Q: The target is a response regulator from Devosia: MLHGTTVLVIEEEFLIALDIQRMLEALGAGEIFFARSAAEASRQQELWAGAGLAIIDMALQRTAALDLIPQLLGDGVAVVLCSADAALKHARVPQFPNLPVVTKPMAETDLVHAIGKVFSSPV
The starting minibinder is: SPEAQPYIAELAEIAKELRPMIKILKKLGKDGDHSAPRKQRDKLRDRLKNIYTNGPFDDELMAKFNAVMFLKKEVERLA

This is the structural model for those sequences.
Amino acid sequence: MLHGTTVLVIEEEFLIALDIQRMLEALGAGEIFFARSAAEASRQQELWAGAGLAIIDMALQRTAALDLIPQLLGDGVAVVLCSADAALKHARVPQFPNLPVVTKPMAETDLVHAIGKVFSSPV
Amino acid sequence: SPEAQPYIAELAEIAKELRPMIKILKKLGKDGDHSAPRKQRDKLRDRLKNIYTNGPFDDELMAKFNAVMFLKKEVERLA
Repeated sequence: MLHGTTVLVIEEEFLIALDIQRMLEALGAGEIFFARSAAEASRQQELWAGAGLAIIDMALQRTAALDLIPQLLGDGVAVVLCSADAALKHARVPQFPNLPVVTKPMAETDLVHAIGKVFSSPV
Repeated sequence: SPEAQPYIAELAEIAKELRPMIKILKKLGKDGDHSAPRKQRDKLRDRLKNIYTNGPFDDELMAKFNAVMFLKKEVERLA
């Protein structure tokens, strides 16, 4: 599915980030870069340059995340959002209504469906 | 930053532990007994969690952390 795609994972909790890594590896991800926040990721863009997918935890919807997501989308990076808020399972994040949201705890099937949506969406 | 240096030093120690595991796993091959390398790898998880949770991630610490995570991924691939 991912065919060696480089993935940026923005997740504050290490064990959750490891769970995401294991699922991404099962889907054929290449390099996986971890950041605890969008602000940290933004400072180190050269480390994840050429990423094709970003998994971004929206538990901390901070100004840095609101700025980084449009930059990623503008660079052609697919974006999947992740949230512990179960009320968002069928809802969209209002600022980014076209981005899928996967609720935590993340099931691999939910991640596969979200990735499929963002890679199958043309322009 | 001075606050990041103890965490960077800890990452260097973790890397010193991971590199021999890679050599051991390559020598053992796919059919070897990987229980000892796997147990050692699992002990490193708490140390990495502490760095991720508590480290003052300046640019150097963030880069070093991700470099060590790439080494850990190599161990996981071989095990």
Where do they meet?

A: Two binder helices and their connecting loop cover the target's hydrophobic Phe14, Leu18, Phe33 and Phe34, bordered by Glu25, Arg36 and Arg43. All structures and binding outcomes here are computed, not measured. Each step alters the template, the best binder so far; replaced residues are the binder's, and their partners are the target's.

Q: Binder Tyr52 touches Phe14 and Arg36 and hydrogen-bonds to the target backbone at Glu11, Ala35 and Arg36. What does Tyr52→Arg do?

A: Predicted binding is greatly reduced, and no reliable pose emerges. Arginine probably cannot reproduce the ring's fit, and it brings positive charge near target Arg36.

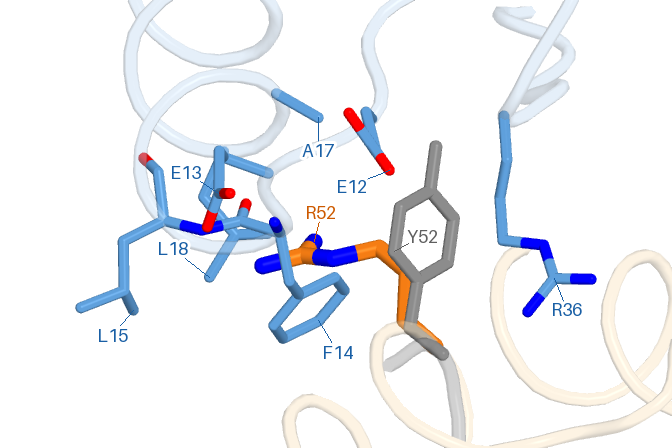
Tyr52→Arg overlaid on the template's pose near Phe14 and Arg36, with the old side chain gray, the new orange and target residues blue. Here and below, any dashes link polar atoms that lie close in one sampled model; the discussion ignores those that don't recur across predictions.

Q: Ala63 rests against target Leu47. What about Ala63→Tyr?

A: Predicted binding is essentially unchanged, so the template stays. Tyrosine also meets Leu47, suggesting spare room but little to gain.

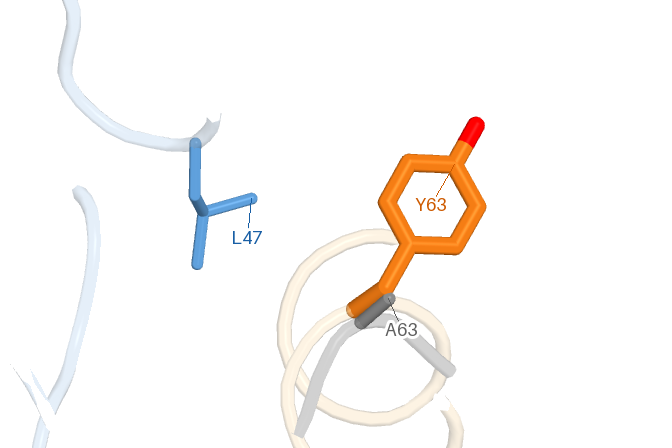
Ala63→Tyr beside target Leu47.

Q: Leu48 touches target Phe14, Thr53 grazes Arg36, and Asp59 pairs with Arg43. How do Leu48→Trp, Tyr52→Met, Thr53→Asp and Asp59→Leu fare?

A: They come out far behind in the prediction, without a dependable pose. Losing the tyrosine is a plausible cause, though not isolated here.

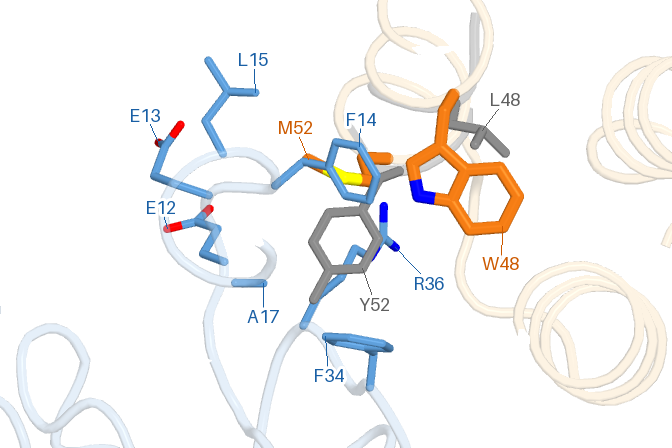
Tyr52→Met and Leu48→Trp overlaid near target Phe14 and Arg36.

Q: Lys49 also lies against target Phe14. What follows from Lys49→Arg, Tyr52→Ile and Thr53→Ser?

A: A much weaker binder is expected, and its placement is uncertain. The outer replacements are conservative, so suspicion falls on isoleucine, which lacks tyrosine's ring and hydroxyl.

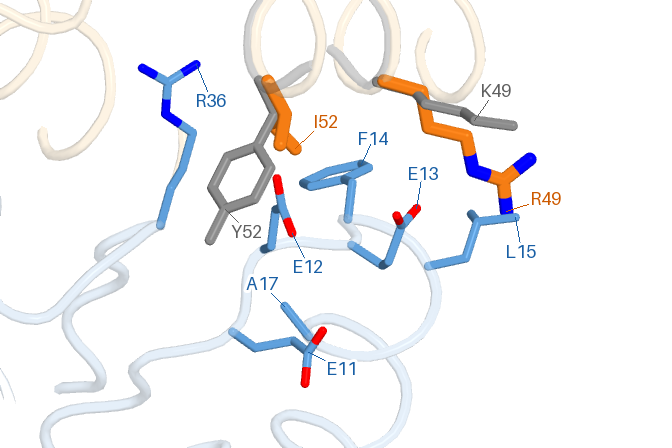
Tyr52→Ile and Lys49→Arg overlaid near target Phe14 and Arg36.

Q: And Tyr52→Leu alone, at that same Phe14 and Arg36 contact?

A: It is predicted to destabilize the complex severely, leaving no trustworthy pose. Hydrophobicity alone apparently cannot substitute for tyrosine's shape and hydrogen bonding.

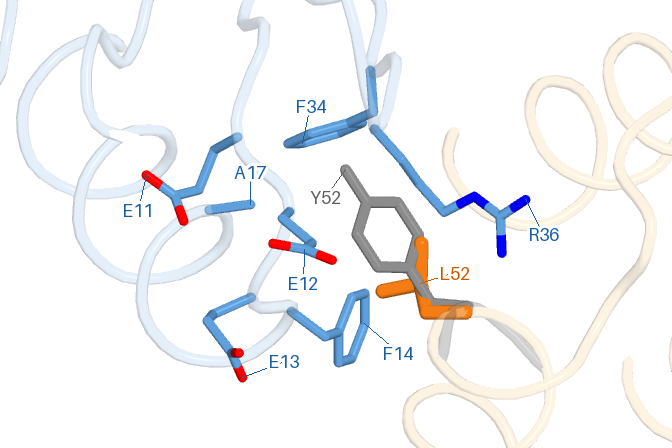
Tyr52→Leu overlaid near target Glu11, Phe14 and Arg36.

Q: In the binder's loop, Phe57 leans on target Arg36, and its backbone bonds to Arg43. What does Phe57→Glu do?

A: Predicted binding is improved, and this becomes the template. Glu57 only brushes those arginines, but its negative charge probably suits them. Binder Pro56 also gains a backbone hydrogen bond to Arg36.

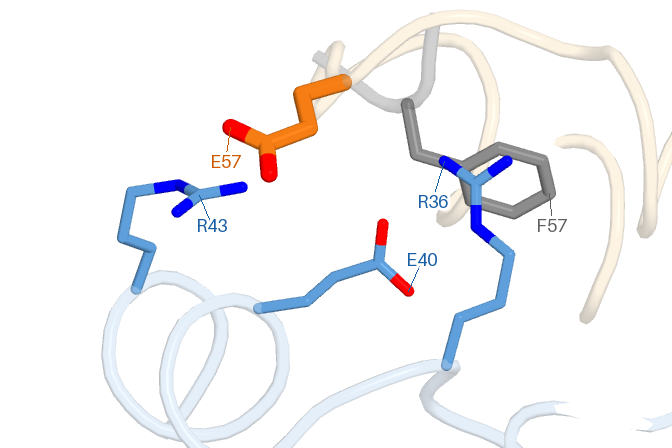
Phe57→Glu among target Arg36, Glu40 and Arg43.

Q: Ile51 and Asp58 graze target Arg36, Phe65 touches Phe14, and Glu76 sits near the like-charged Glu25. What about Ile51→Met, Asp58→Glu, Phe65→Asn and Glu76→Ala?

A: The set falls far behind in the prediction. Met51 and Glu58 make only marginal contact, while Asn65 and Ala76 make nothing lasting. Removing aromatic cover from target Phe14 may outweigh any relief from repulsion.

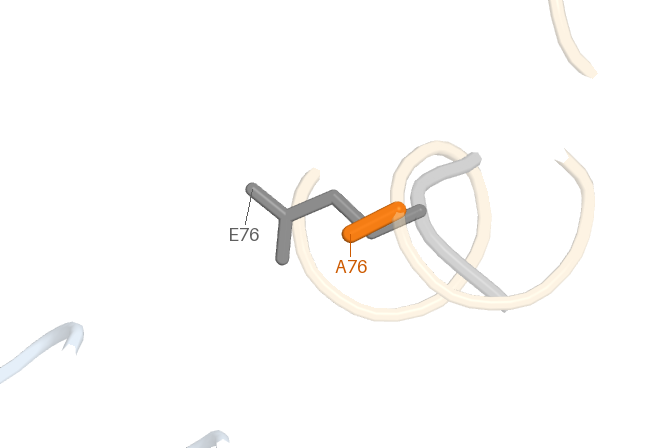
Glu76→Ala, with the old binder overlaid on the new pose and no target residue close enough to draw.

Q: Asp59 pairs with target Arg43, Met62 touches Arg36 and Glu40, Phe70 skims Glu31, and Lys73 meets Glu25 and the Gly30 backbone. How do Asp59→Gln, Met62→Lys, Phe70→Val and Lys73→Met fare?

A: Predicted binding drops sharply. Lys62 forms a salt bridge with Glu40, and Met73 touches Gln21, Glu25 and Ile32, but Gln59 and Val70 lose contact. The new bridge seemingly cannot offset the losses, including the bonds to Arg43 and Gly30.

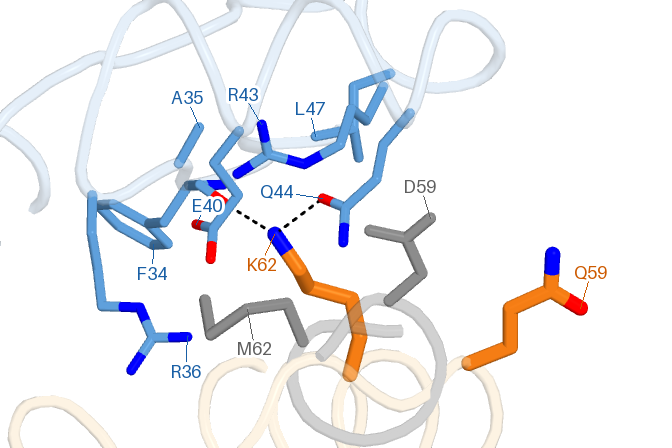
Met62→Lys and Asp59→Gln near target Phe34, Glu40 and Arg43.

Q: Arg45 covers target Leu15 and Leu18, Leu48 meets Phe14, Ala63 meets Leu47, and Asn66 touches Phe33 and bonds to the Phe34 backbone. What about Arg45→His, Leu48→Ile, Ala63→Met and Asn66→Asp?

A: This is expected to be a far weaker binder. His45 shifts to Phe14, the others keep their partners, and binder Tyr52 loses its bond to Ala35. Uncovering the leucines or placing a charge against Phe33 could be responsible.

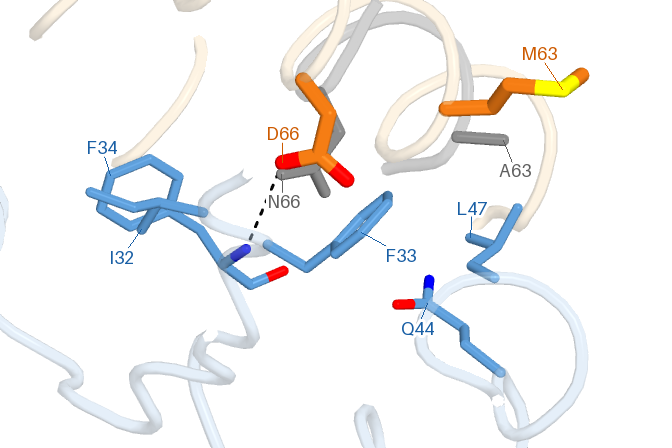
Asn66→Asp and Ala63→Met near target Phe33, Phe34 and Leu47.

Q: With Tyr52 against target Phe14, Met62 against Arg36 and Glu40, and Ala63 against Leu47, what do Tyr52→Asp, Met62→Phe and Ala63→Tyr do?

A: They are predicted to destabilize the complex heavily, and no pose is credible. Tyr63 was tolerated alone, which points toward the short, charged Asp52 or the bulky Phe62.

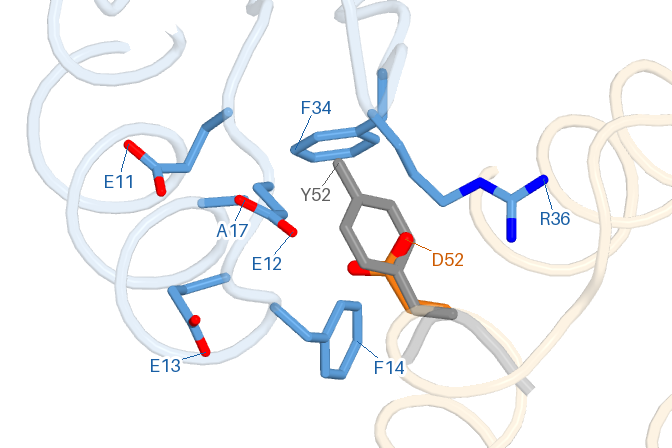
Tyr52→Asp overlaid near target Glu11, Glu12 and Phe14.

Q: Arg45→Asn, Tyr52→His and Asn66→Gln alter contacts with target Leu18, Phe14 and Phe33, respectively. What happens?

A: Predicted binding is much reduced, with the docking unresolved. Histidine keeps a ring but may be too short for tyrosine's hydrogen bonds; its companions could also contribute.

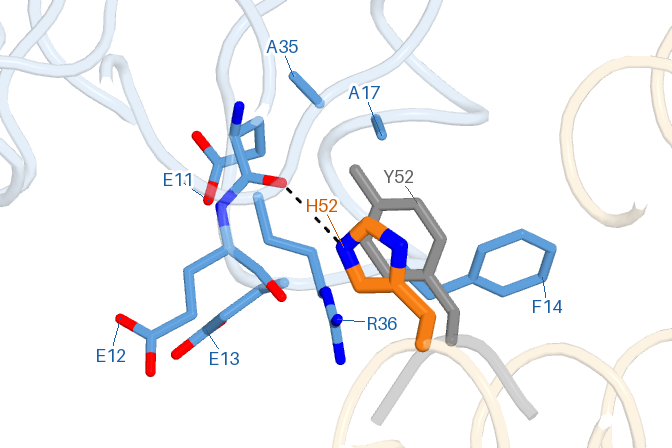
Tyr52→His near target Glu11, Phe14 and Ala35.

Q: And Tyr52→Lys, Asn66→Tyr and Lys73→Met, whose old residues bond to the target backbone at Glu11, Phe34 and Gly30?

A: The variant comes out far behind in the prediction and finds no convincing pose. Giving up these bonds together is probably costly, although losing Tyr52 might suffice.

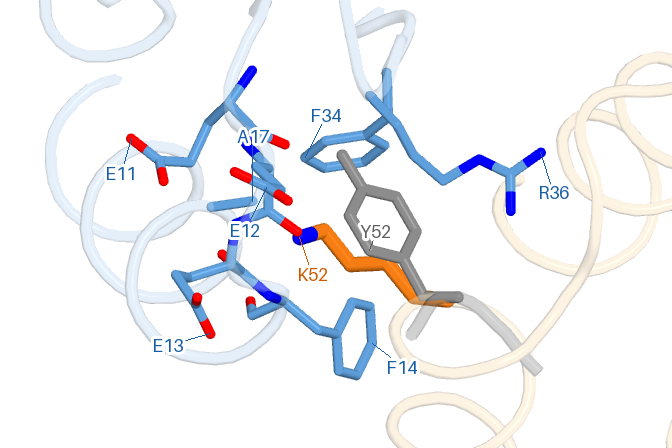
Tyr52→Lys overlaid near target Glu11, Phe14 and Arg36.

Q: Pro37 has no stable partner, Lys49 touches target Phe14 and Leu15, Asp59 pairs with Arg43, and Lys73 meets Glu25 and Gly30. What about Pro37→His, Lys49→Gln, Asp59→Leu and Lys73→Arg?

A: A stronger binder is expected, and all are carried forward. His37 stays free, Gln49 keeps its partners, and Leu59 touches Arg43 without a salt bridge. Arg73 retains the Gly30 bond, reaches Gln21 and Ile32, and forms a salt bridge with Glu25. Its reach may explain the gain, but no replacement is isolated.

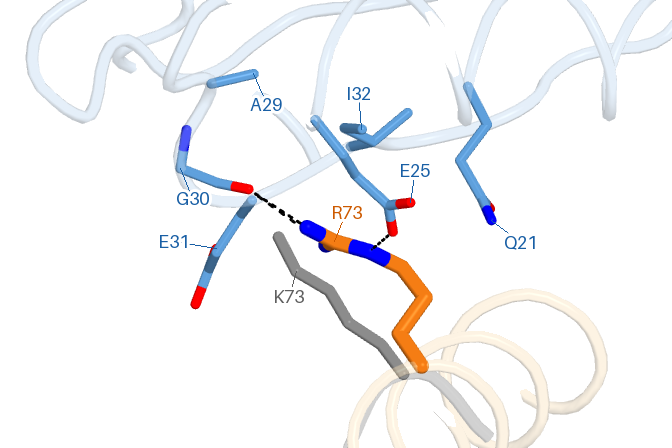
Lys73→Arg near target Gln21, Glu25, Gly30 and Ile32.

Q: Lys72 sits near target Arg22, also positive. What does Lys72→Ala do?

A: Predicted binding stays about level, and the template keeps lysine. Alanine makes no lasting contact, so the repulsion it removes is probably minor.

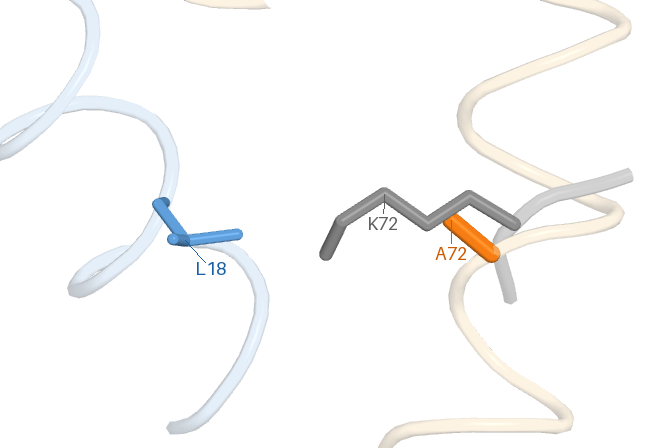
Lys72→Ala near target Leu18.

Q: Phe65 touches target Phe14, Met69 touches Phe14 and Phe34, and Arg73 pairs with Glu25. How do Phe65→Trp, Met69→Phe and Arg73→Tyr fare?

A: Predicted binding is reduced. Trp65 adds Phe34, and Phe69 adds Leu18 and Gln21, but Tyr73 loses the salt bridge and the Gly30 bond. Binder Leu48 also leaves Phe14, so crowding may contribute.

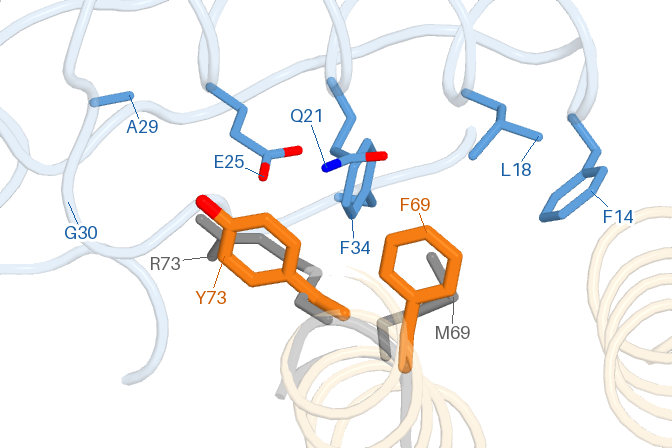
Arg73→Tyr and Met69→Phe near target Phe14, Leu18 and Glu25.

Q: Gly55 bonds through its backbone to target Arg36, Asn66 meets Phe33 and Phe34, and Lys72 lies near Arg22. What about Gly55→Ala, Asn66→Ala and Lys72→Phe?

A: They come out ahead in the prediction and enter the template. Ala55 keeps its bond, Ala66 touches Phe33 without the Phe34 bond, and Phe72 reaches Leu18. Since alanine at 72 changed little, added hydrophobic contact is likelier to help than charge removal, though the credit remains shared.

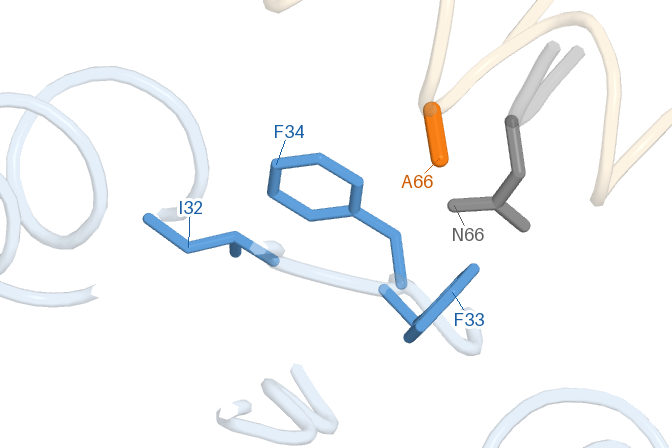
Asn66→Ala beside target Ile32, Phe33 and Phe34.

Q: Which design leads overall?

A: That template, predicted to bind far better than the start, with a confidently modelled interface: SPEAQPYIAELAEIAKELRPMIKILKKLGKDGDHSAHRKQRDKLRDRLQNIYTNAPEDLELMAKFAAVMFLFREVERLA

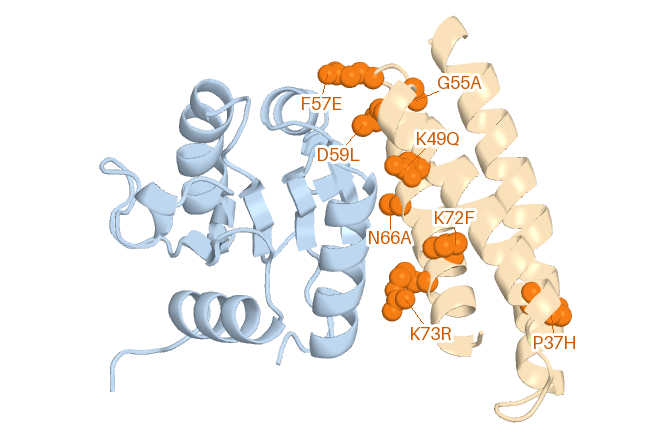
The final complex, target pale blue and binder pale orange, with changed side chains as orange spheres.

Q: What does this target want from a binder?

A: The predictions favor Tyr52 above all, with its ring against target Phe14 and hydrogen bonds to the backbone; every variant lacking it falls far behind. They favor hydrophobic cover for target Phe14, Leu18 and Phe34, supplied by binder Leu48, Met62, Phe65, Met69 and Phe72, with a small Ala66 against Phe33. At the edges they favor complementary charges: binder Glu57 by target Arg43, and binder Arg73 by target Glu25.

They argue against replacing Tyr52 and, less certainly because those replacements come in groups, against a small polar residue at 65 or larger aromatics at 65, 69 and 73 together.